# Stepwise edits to a minibinder against a bacterial Rrf2 family regulator

The starting design was a 70-residue minibinder whose second and third helices lay against a bacterial Rrf2 family transcriptional regulator. All structures and binding changes were computed, not measured.

Target sequence: MLKISSSGEYALLLVKHLIHNPGTHTINAISEKLGIKEPFLRKTANKLEKTGIIISHKGRYGGVELVKKDISVYDILSAVGEDLSIAVCSHGTCSSSETCGITPTIANIQRGFDTILKITRL

Starting binder: NESELEELIKELEKLLNELSELYSEYSDEFNKFINPVKNSKISSEKFIIFFRGMIKVLKIILKLSKKKKQ

Backbone model:
Amino acid sequence: MLKISSSGEYALLLVKHLIHNPGTHTINAISEKLGIKEPFLRKTANKLEKTGIIISHKGRYGGVELVKKDISVYDILSAVGEDLSIAVCSHGTCSSSETCGITPTIANIQRGFDTILKITRL
Amino acid sequence: NESELEELIKELEKLLNELSELYSEYSDEFNKFINPVKNSKISSEKFIIFFRGMIKVLKIILKLSKKKKQ
């Protein structure tokens, strides 16, 4: 089910920051600029690194750097594992016939939402 | 409840109209989405939760899009 987490929001802010501030930046510097505590940013950055959106540089002058510059909101949220689907009824959670009977309407809304996310940039 | 659903739909329409203005080259995509949202009178609690999630995401996108010229 679609529920944007703090991780999703932090991912959008982090990537936006790196798009507008090229080069390598420490998590501490980004934390101070964005007002997001370091542990949450490190968790978010790890997810973005695993998907190839950012890269981490080790050492004294290390930090994170944006690798993929042409990236949509859809790509960012997917990379941090946000469930962008309406599919409330993946299994056993949909017991209402009213909810199950609206599948064409749900599909249209999901398609439209996905399209909007894919066209938006930071 | 149905009153909450109507409020969520109105807020979604407002957000989509604002985003359509910011992304004017994609206004057709936003307009195609607005009508299904307006006409989705589904009183399921699960669907209301999804609409709340959509509003939250769209508000973040709108906020970040308005500030991209810093």

Residues below belong to the binder unless assigned to the target. Phe33, Phe47, Phe50, Met54 and Val57 covered a hydrophobic surface that included target Leu2, Ile86, Ile109 and Phe113. Tyr23 hydrogen-bonded to the backbone of target Arg121, and Leu64 rested against target Leu12, Lys16 and Leu122.

## Step 1: alanine in place of Pro36, isoleucine in place of Val57, serine in place of Lys68

The Ala36/Ile57/Ser68 form was predicted to grip the target more tightly and became the running best. Ile57 kept valine's contacts with target Ile4 and Phe113 and also reached target Leu2. Positions 36 and 68 remained marginal, though removing proline may have steadied the second helix. No edit could be credited individually.

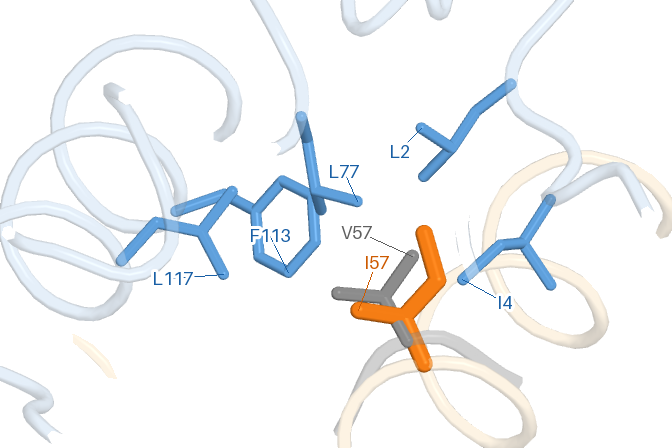
Isoleucine (orange) in place of Val57 (gray), with target residues including Leu2, Ile4 and Phe113 in blue. Only one of the repeated predictions is pictured each time, with dashes for its possible hydrogen bonds; the text counts only contacts that most of the models share.

## Step 2: tyrosine in place of Ile42, methionine in place of Phe50

Were the binder to take on Tyr42 and Met50, no change in binding would be expected. Tyrosine met target Ile102 and Thr105 as isoleucine had, while methionine kept target Ile86 and Ile109 but lost target Leu2. Neither edit was retained.

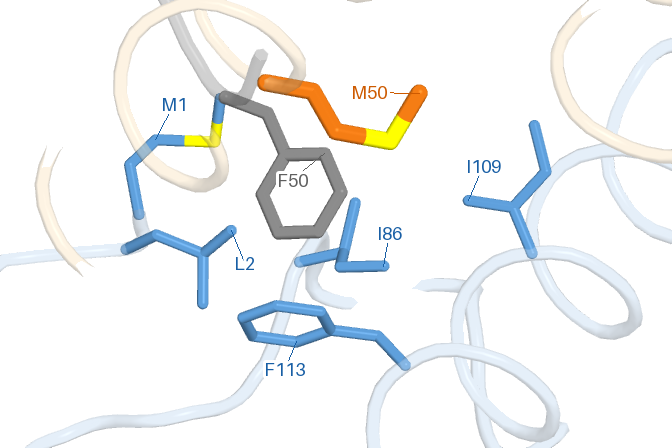
Methionine in place of Phe50, with target Leu2, Ile86 and Ile109.

## Step 3: aspartate in place of Lys41

Modelled engagement of the target by the Asp41 variant persisted unchanged. Neither loop residue made lasting contact with the target, which probably explained the tolerance of a reversed charge. Lys41 stayed.

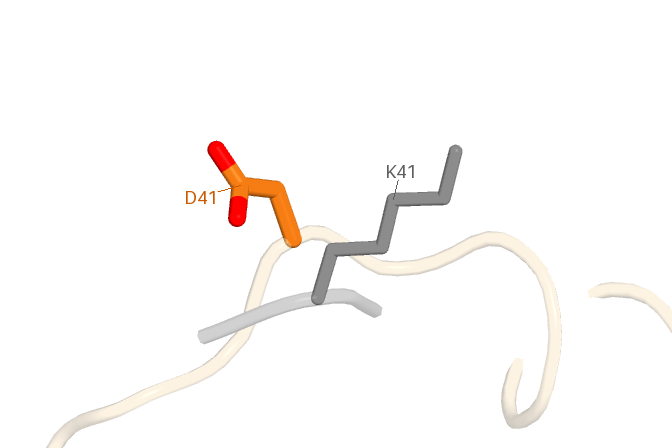
Aspartate in place of Lys41, with no target residue near enough to draw.

## Step 4: asparagine in place of Phe33, aspartate in place of Ser65

The Asn33/Asp65 form was predicted to grip less tightly and was dropped. Asparagine touched target Thr105 and Ile109 but gave up the ring's contacts with target Gly112, Phe113 and Ile116. Positions 65 and 23 both lost hydrogen bonds to the backbone of target Arg121. Either edit could have been responsible.

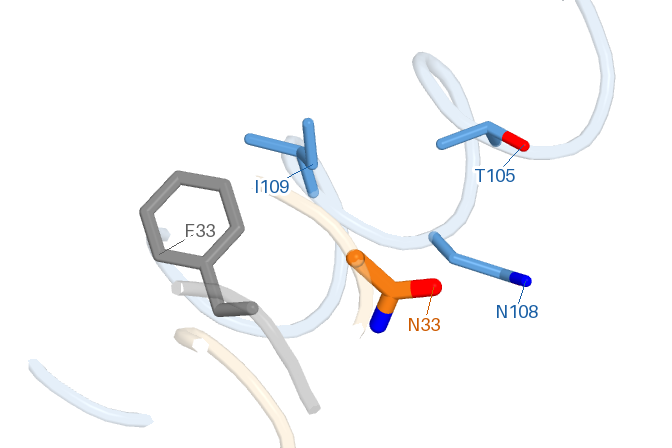
Asparagine in place of Phe33, with the old binder overlaid on the new pose near target Thr105, Asn108 and Ile109.

## Step 5: tyrosine in place of Phe30

Taking on Tyr30 brought no appreciable change in computed binding, so Phe30 stayed. Tyrosine reached target Ile119 and hydrogen-bonded to target Thr120, but packing lost by Tyr23, Glu29 and Ile61 may have offset those gains.

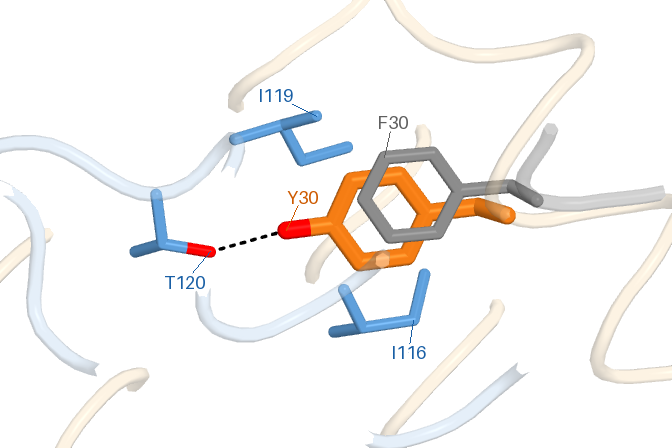
Tyrosine in place of Phe30, with target Ile116, Ile119 and Thr120.

## Step 6: glutamate in place of Gly53

Predicted engagement by the Glu53 variant intensified, making it the running best. Glycine had only grazed target Leu2, whereas glutamate lay against target Leu2 and Lys3 and hydrogen-bonded to the backbone of target Ile4. A long side chain with a polar tip apparently suited this terminal loop, offering both packing surface and a backbone partner.

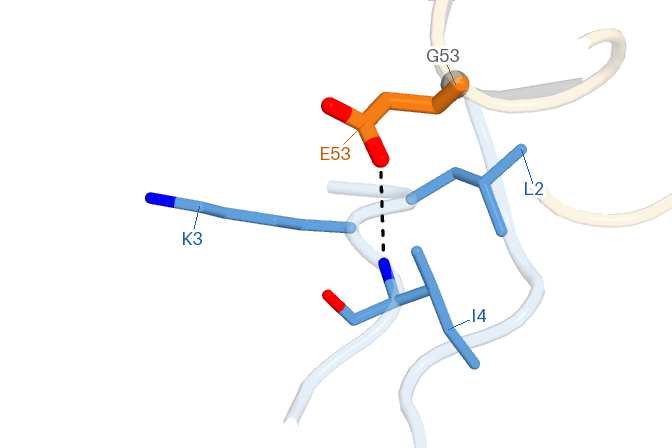
Glutamate in place of Gly53, with target Leu2, Lys3 and Ile4.

## Step 7: leucine in place of Ile60

The Leu60 form was predicted to grip about as tightly and was set aside. Leucine kept target Glu9 and added target Leu12, while contacts around Phe50 and Met54 were reshuffled without evident net benefit.

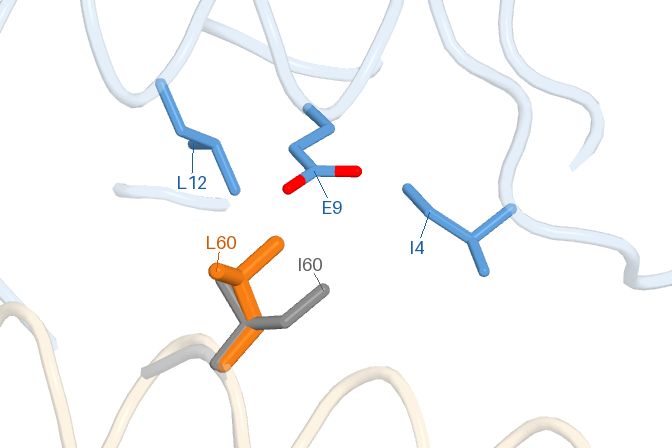
Leucine in place of Ile60, with target Ile4, Glu9 and Leu12.

## Step 8: valine in place of Ile42, tyrosine in place of Ile49, arginine in place of Glu53

Were the binder to adopt Val42, Tyr49 and Arg53, a loss of binding would be expected. Arginine left the target's amino terminus for a salt bridge with target Glu82 and a hydrogen bond to the backbone of target Asp83. Position 49 lost target Met1, and position 42 shifted from target Thr105 to Ile102. Releasing the terminus was a plausible cause, but the edits were not separated. None was kept.

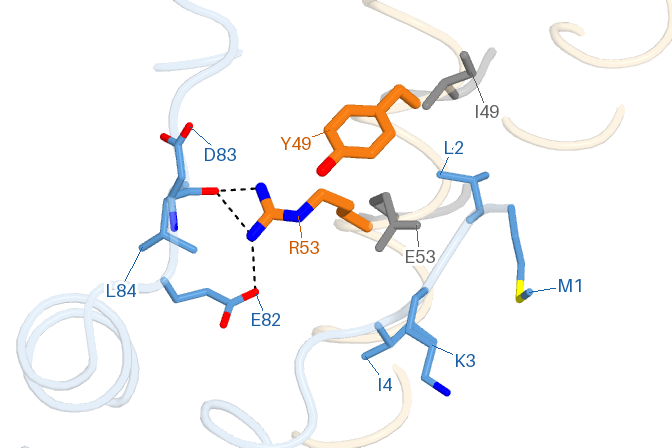
Arginine in place of Glu53 and tyrosine in place of Ile49, with target Met1, Leu2, Glu82 and Asp83.

## Step 9: glutamine in place of Phe50, glutamate in place of Lys67

Computed engagement by the Gln50/Glu67 variant intensified, and both edits joined the running best. Glutamine gave up target Ile109 but gained target Met1 and a hydrogen bond to the backbone of target Leu2. Glu67 formed a salt bridge with target Lys16, where like charges had been neighbors. Either edit, or both, could have helped.

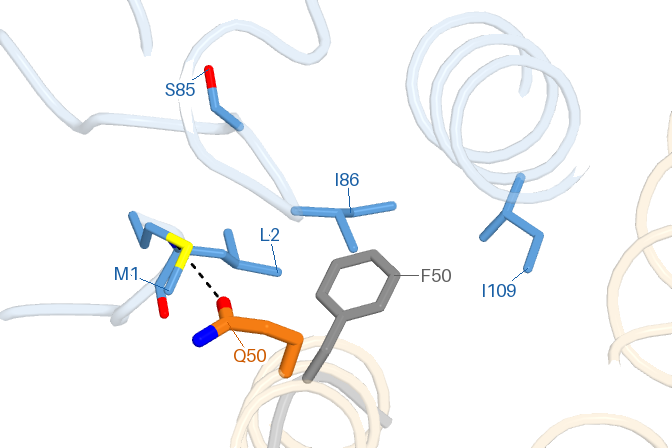
Glutamine in place of Phe50, with target Met1, Leu2 and Ile86.

## Step 10: threonine in place of Tyr23

The Thr23 form was predicted to grip far less tightly and was discarded. Tyrosine had lain against target Ile119 and Thr120 while hydrogen-bonding to the backbone of target Arg121. Threonine kept none of this, presumably because it lacked the reach.

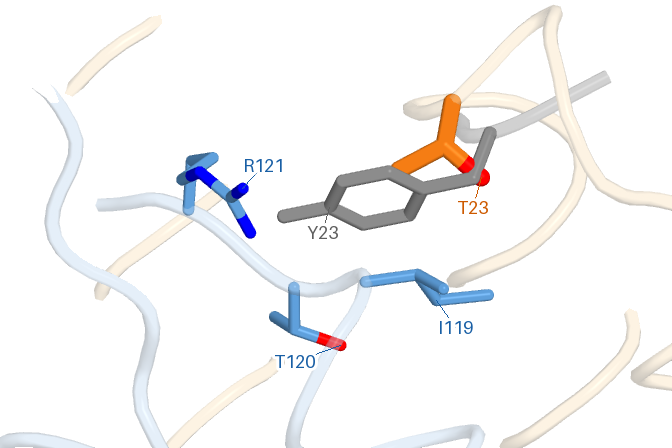
Threonine in place of Tyr23, with target Ile119, Thr120 and Arg121.

## Step 11: tryptophan in place of Ser65

Taking on Trp65 resulted in a predicted loss of binding, so serine stayed. Serine had brushed target Arg121, whereas tryptophan found no stable partner. The Glu67 salt bridge and a hydrogen bond from Ser68 to target His20 also disappeared, suggesting that the bulk unsettled this end of the helix.

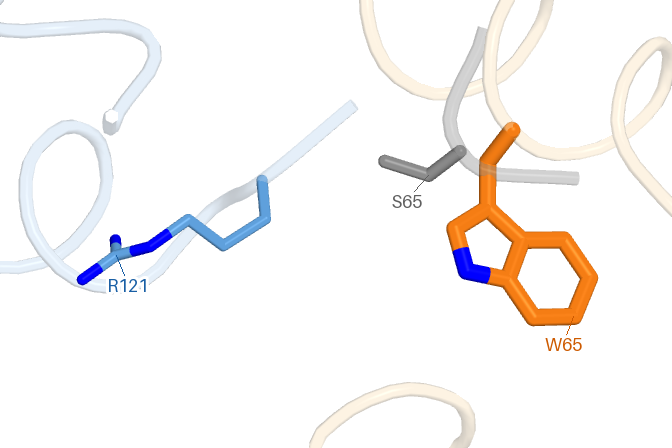
Tryptophan in place of Ser65, with target Arg121.

## Step 12: leucine in place of Ile42

Modelled engagement by the Leu42 variant held steady. Isoleucine had skimmed target Thr105, Ile106 and Ile109, and leucine's firmer contact with that threonine apparently added little. Ile42 stayed.

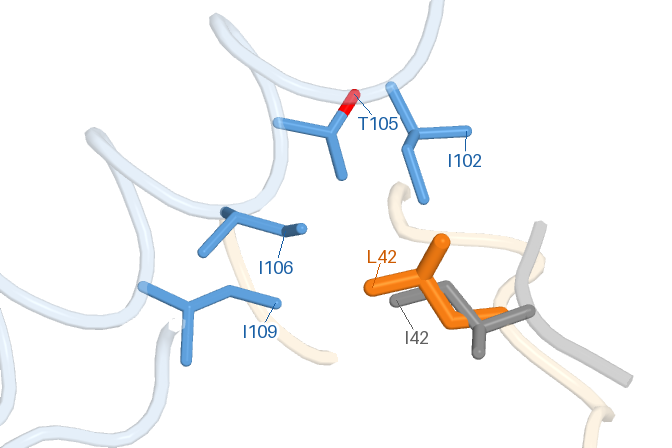
Leucine in place of Ile42, with target Thr105, Ile106 and Ile109.

## Step 13: glutamine in place of Ser40

The Gln40 form was predicted to grip just as tightly and was not retained. The longer side chain settled onto target Ile109, which serine had only grazed, but Ala36 lost target Asn108, possibly an even trade.

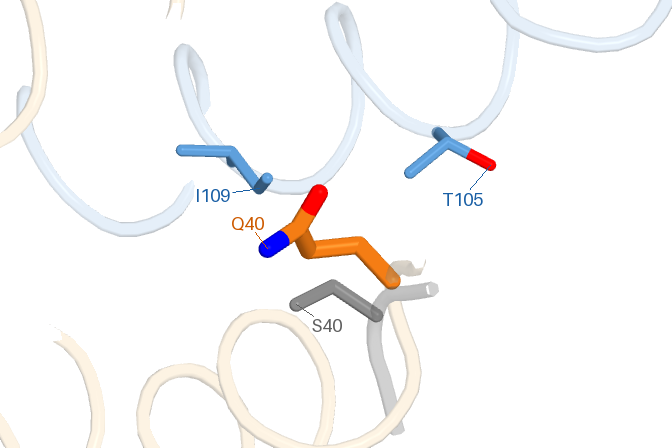
Glutamine in place of Ser40, with target Thr105 and Ile109.

## Step 14: aspartate in place of Tyr23

Were the binder to take on Asp23, weaker binding would be expected. Aspartate scarcely reached target Ile119 and lost target Thr120 and Arg121, again suggesting that a short polar residue could not replace the ring. Tyr23 stayed.

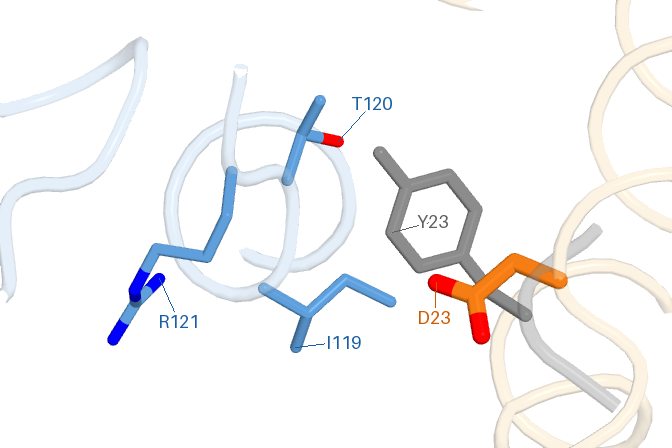
Aspartate in place of Tyr23, with target Ile119, Thr120 and Arg121.

## Step 15: glutamine in place of Ser40, valine in place of Leu62

Predicted engagement by the Gln40/Val62 variant persisted unchanged. Glutamine again gained target Ile109 as Ala36 lost target Asn108, and neither residue at position 62 held a target contact. Both edits were set aside.

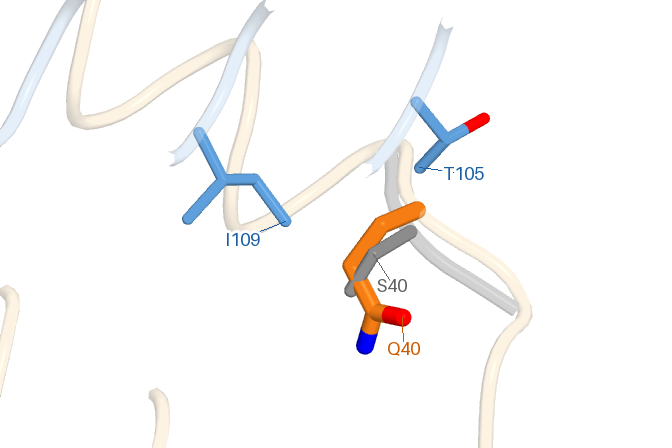
Glutamine in place of Ser40, with target Thr105 and Ile109.

## Step 16: histidine in place of Tyr26

The His26 form was computed to grip about as tightly. Both rings rested on target Ile119, so the smaller one seemed sufficient. Tyr26 stayed.

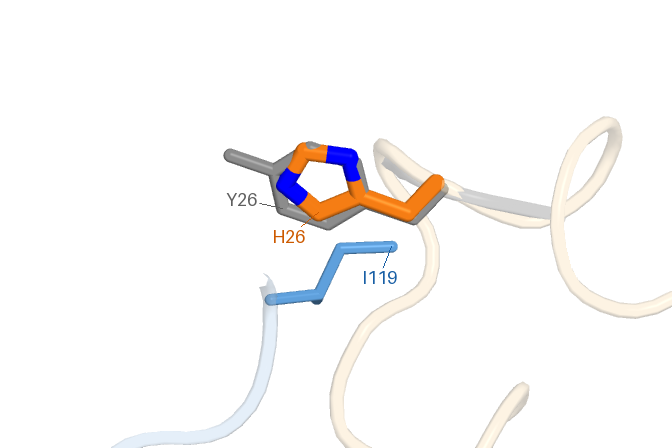
Histidine in place of Tyr26, with target Ile119.

## Step 17: tyrosine in place of Phe30, leucine in place of Ile42

Adopting Tyr30 and Leu42 together left predicted binding unchanged, as each had alone. Leucine met target Ile102 and Thr105. Tyr30 gained target Ile119 while Tyr23 and Glu29 lost it, perhaps merely redistributing the packing. Neither edit was kept.

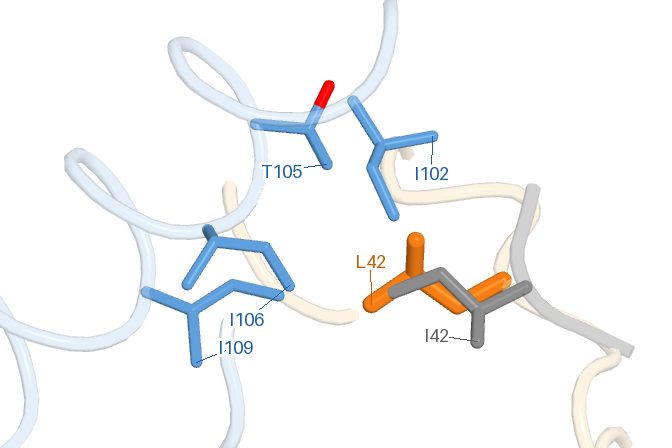
Leucine in place of Ile42, with target Ile102 and Thr105.

## Step 18: aspartate in place of Glu29, leucine in place of Phe33, arginine in place of Glu53

Modelled engagement by the Asp29/Leu33/Arg53 variant waned, and it was dropped. Position 29 lost target Ile119 and position 33 lost target Ile116, while arginine this time preserved glutamate's contacts. The shorter side chains may have been responsible, although the charge reversal could not be excluded.

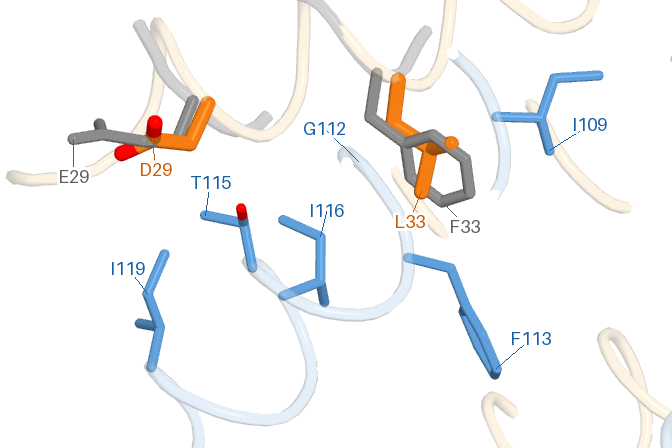
Leucine in place of Phe33 and aspartate in place of Glu29, with target Phe113, Thr115, Ile116 and Ile119.

## The final design

The overall best came from step 9 and carried Ala36, Gln50, Glu53, Ile57, Glu67 and Ser68. It was predicted to bind far better than the start, with a confidently modelled interface.

Final binder: NESELEELIKELEKLLNELSELYSEYSDEFNKFINAVKNSKISSEKFIIQFREMIKILKIILKLSKESKQ

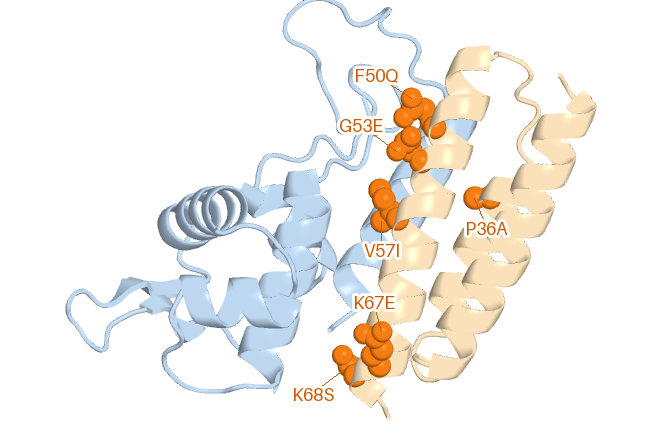
The final complex, with the target pale blue, the binder pale orange and side chains differing from the start as orange spheres.

## What this target wants from a binder

The predictions favored a hydrophobic center, with Phe33, Phe47, Met54 and Ile57 covering target Leu2, Ile86, Ile109, Phe113 and Ile116. Around it they favored side chains long enough to hydrogen-bond to the target's backbone, most clearly Tyr23 and Glu53. Gln50, Ile57 and an acidic residue 67 facing target Lys16 were supported only in combination with other edits.

The predictions disfavored short polar residues at position 23 and bulky tryptophan at 65. Smaller residues at 33 and arginine at 53 were also suspect, though never tested alone. Edits at positions 26, 30, 40, 41, 42 and 60 were individually tolerated but brought no predicted gain, even when they added contacts.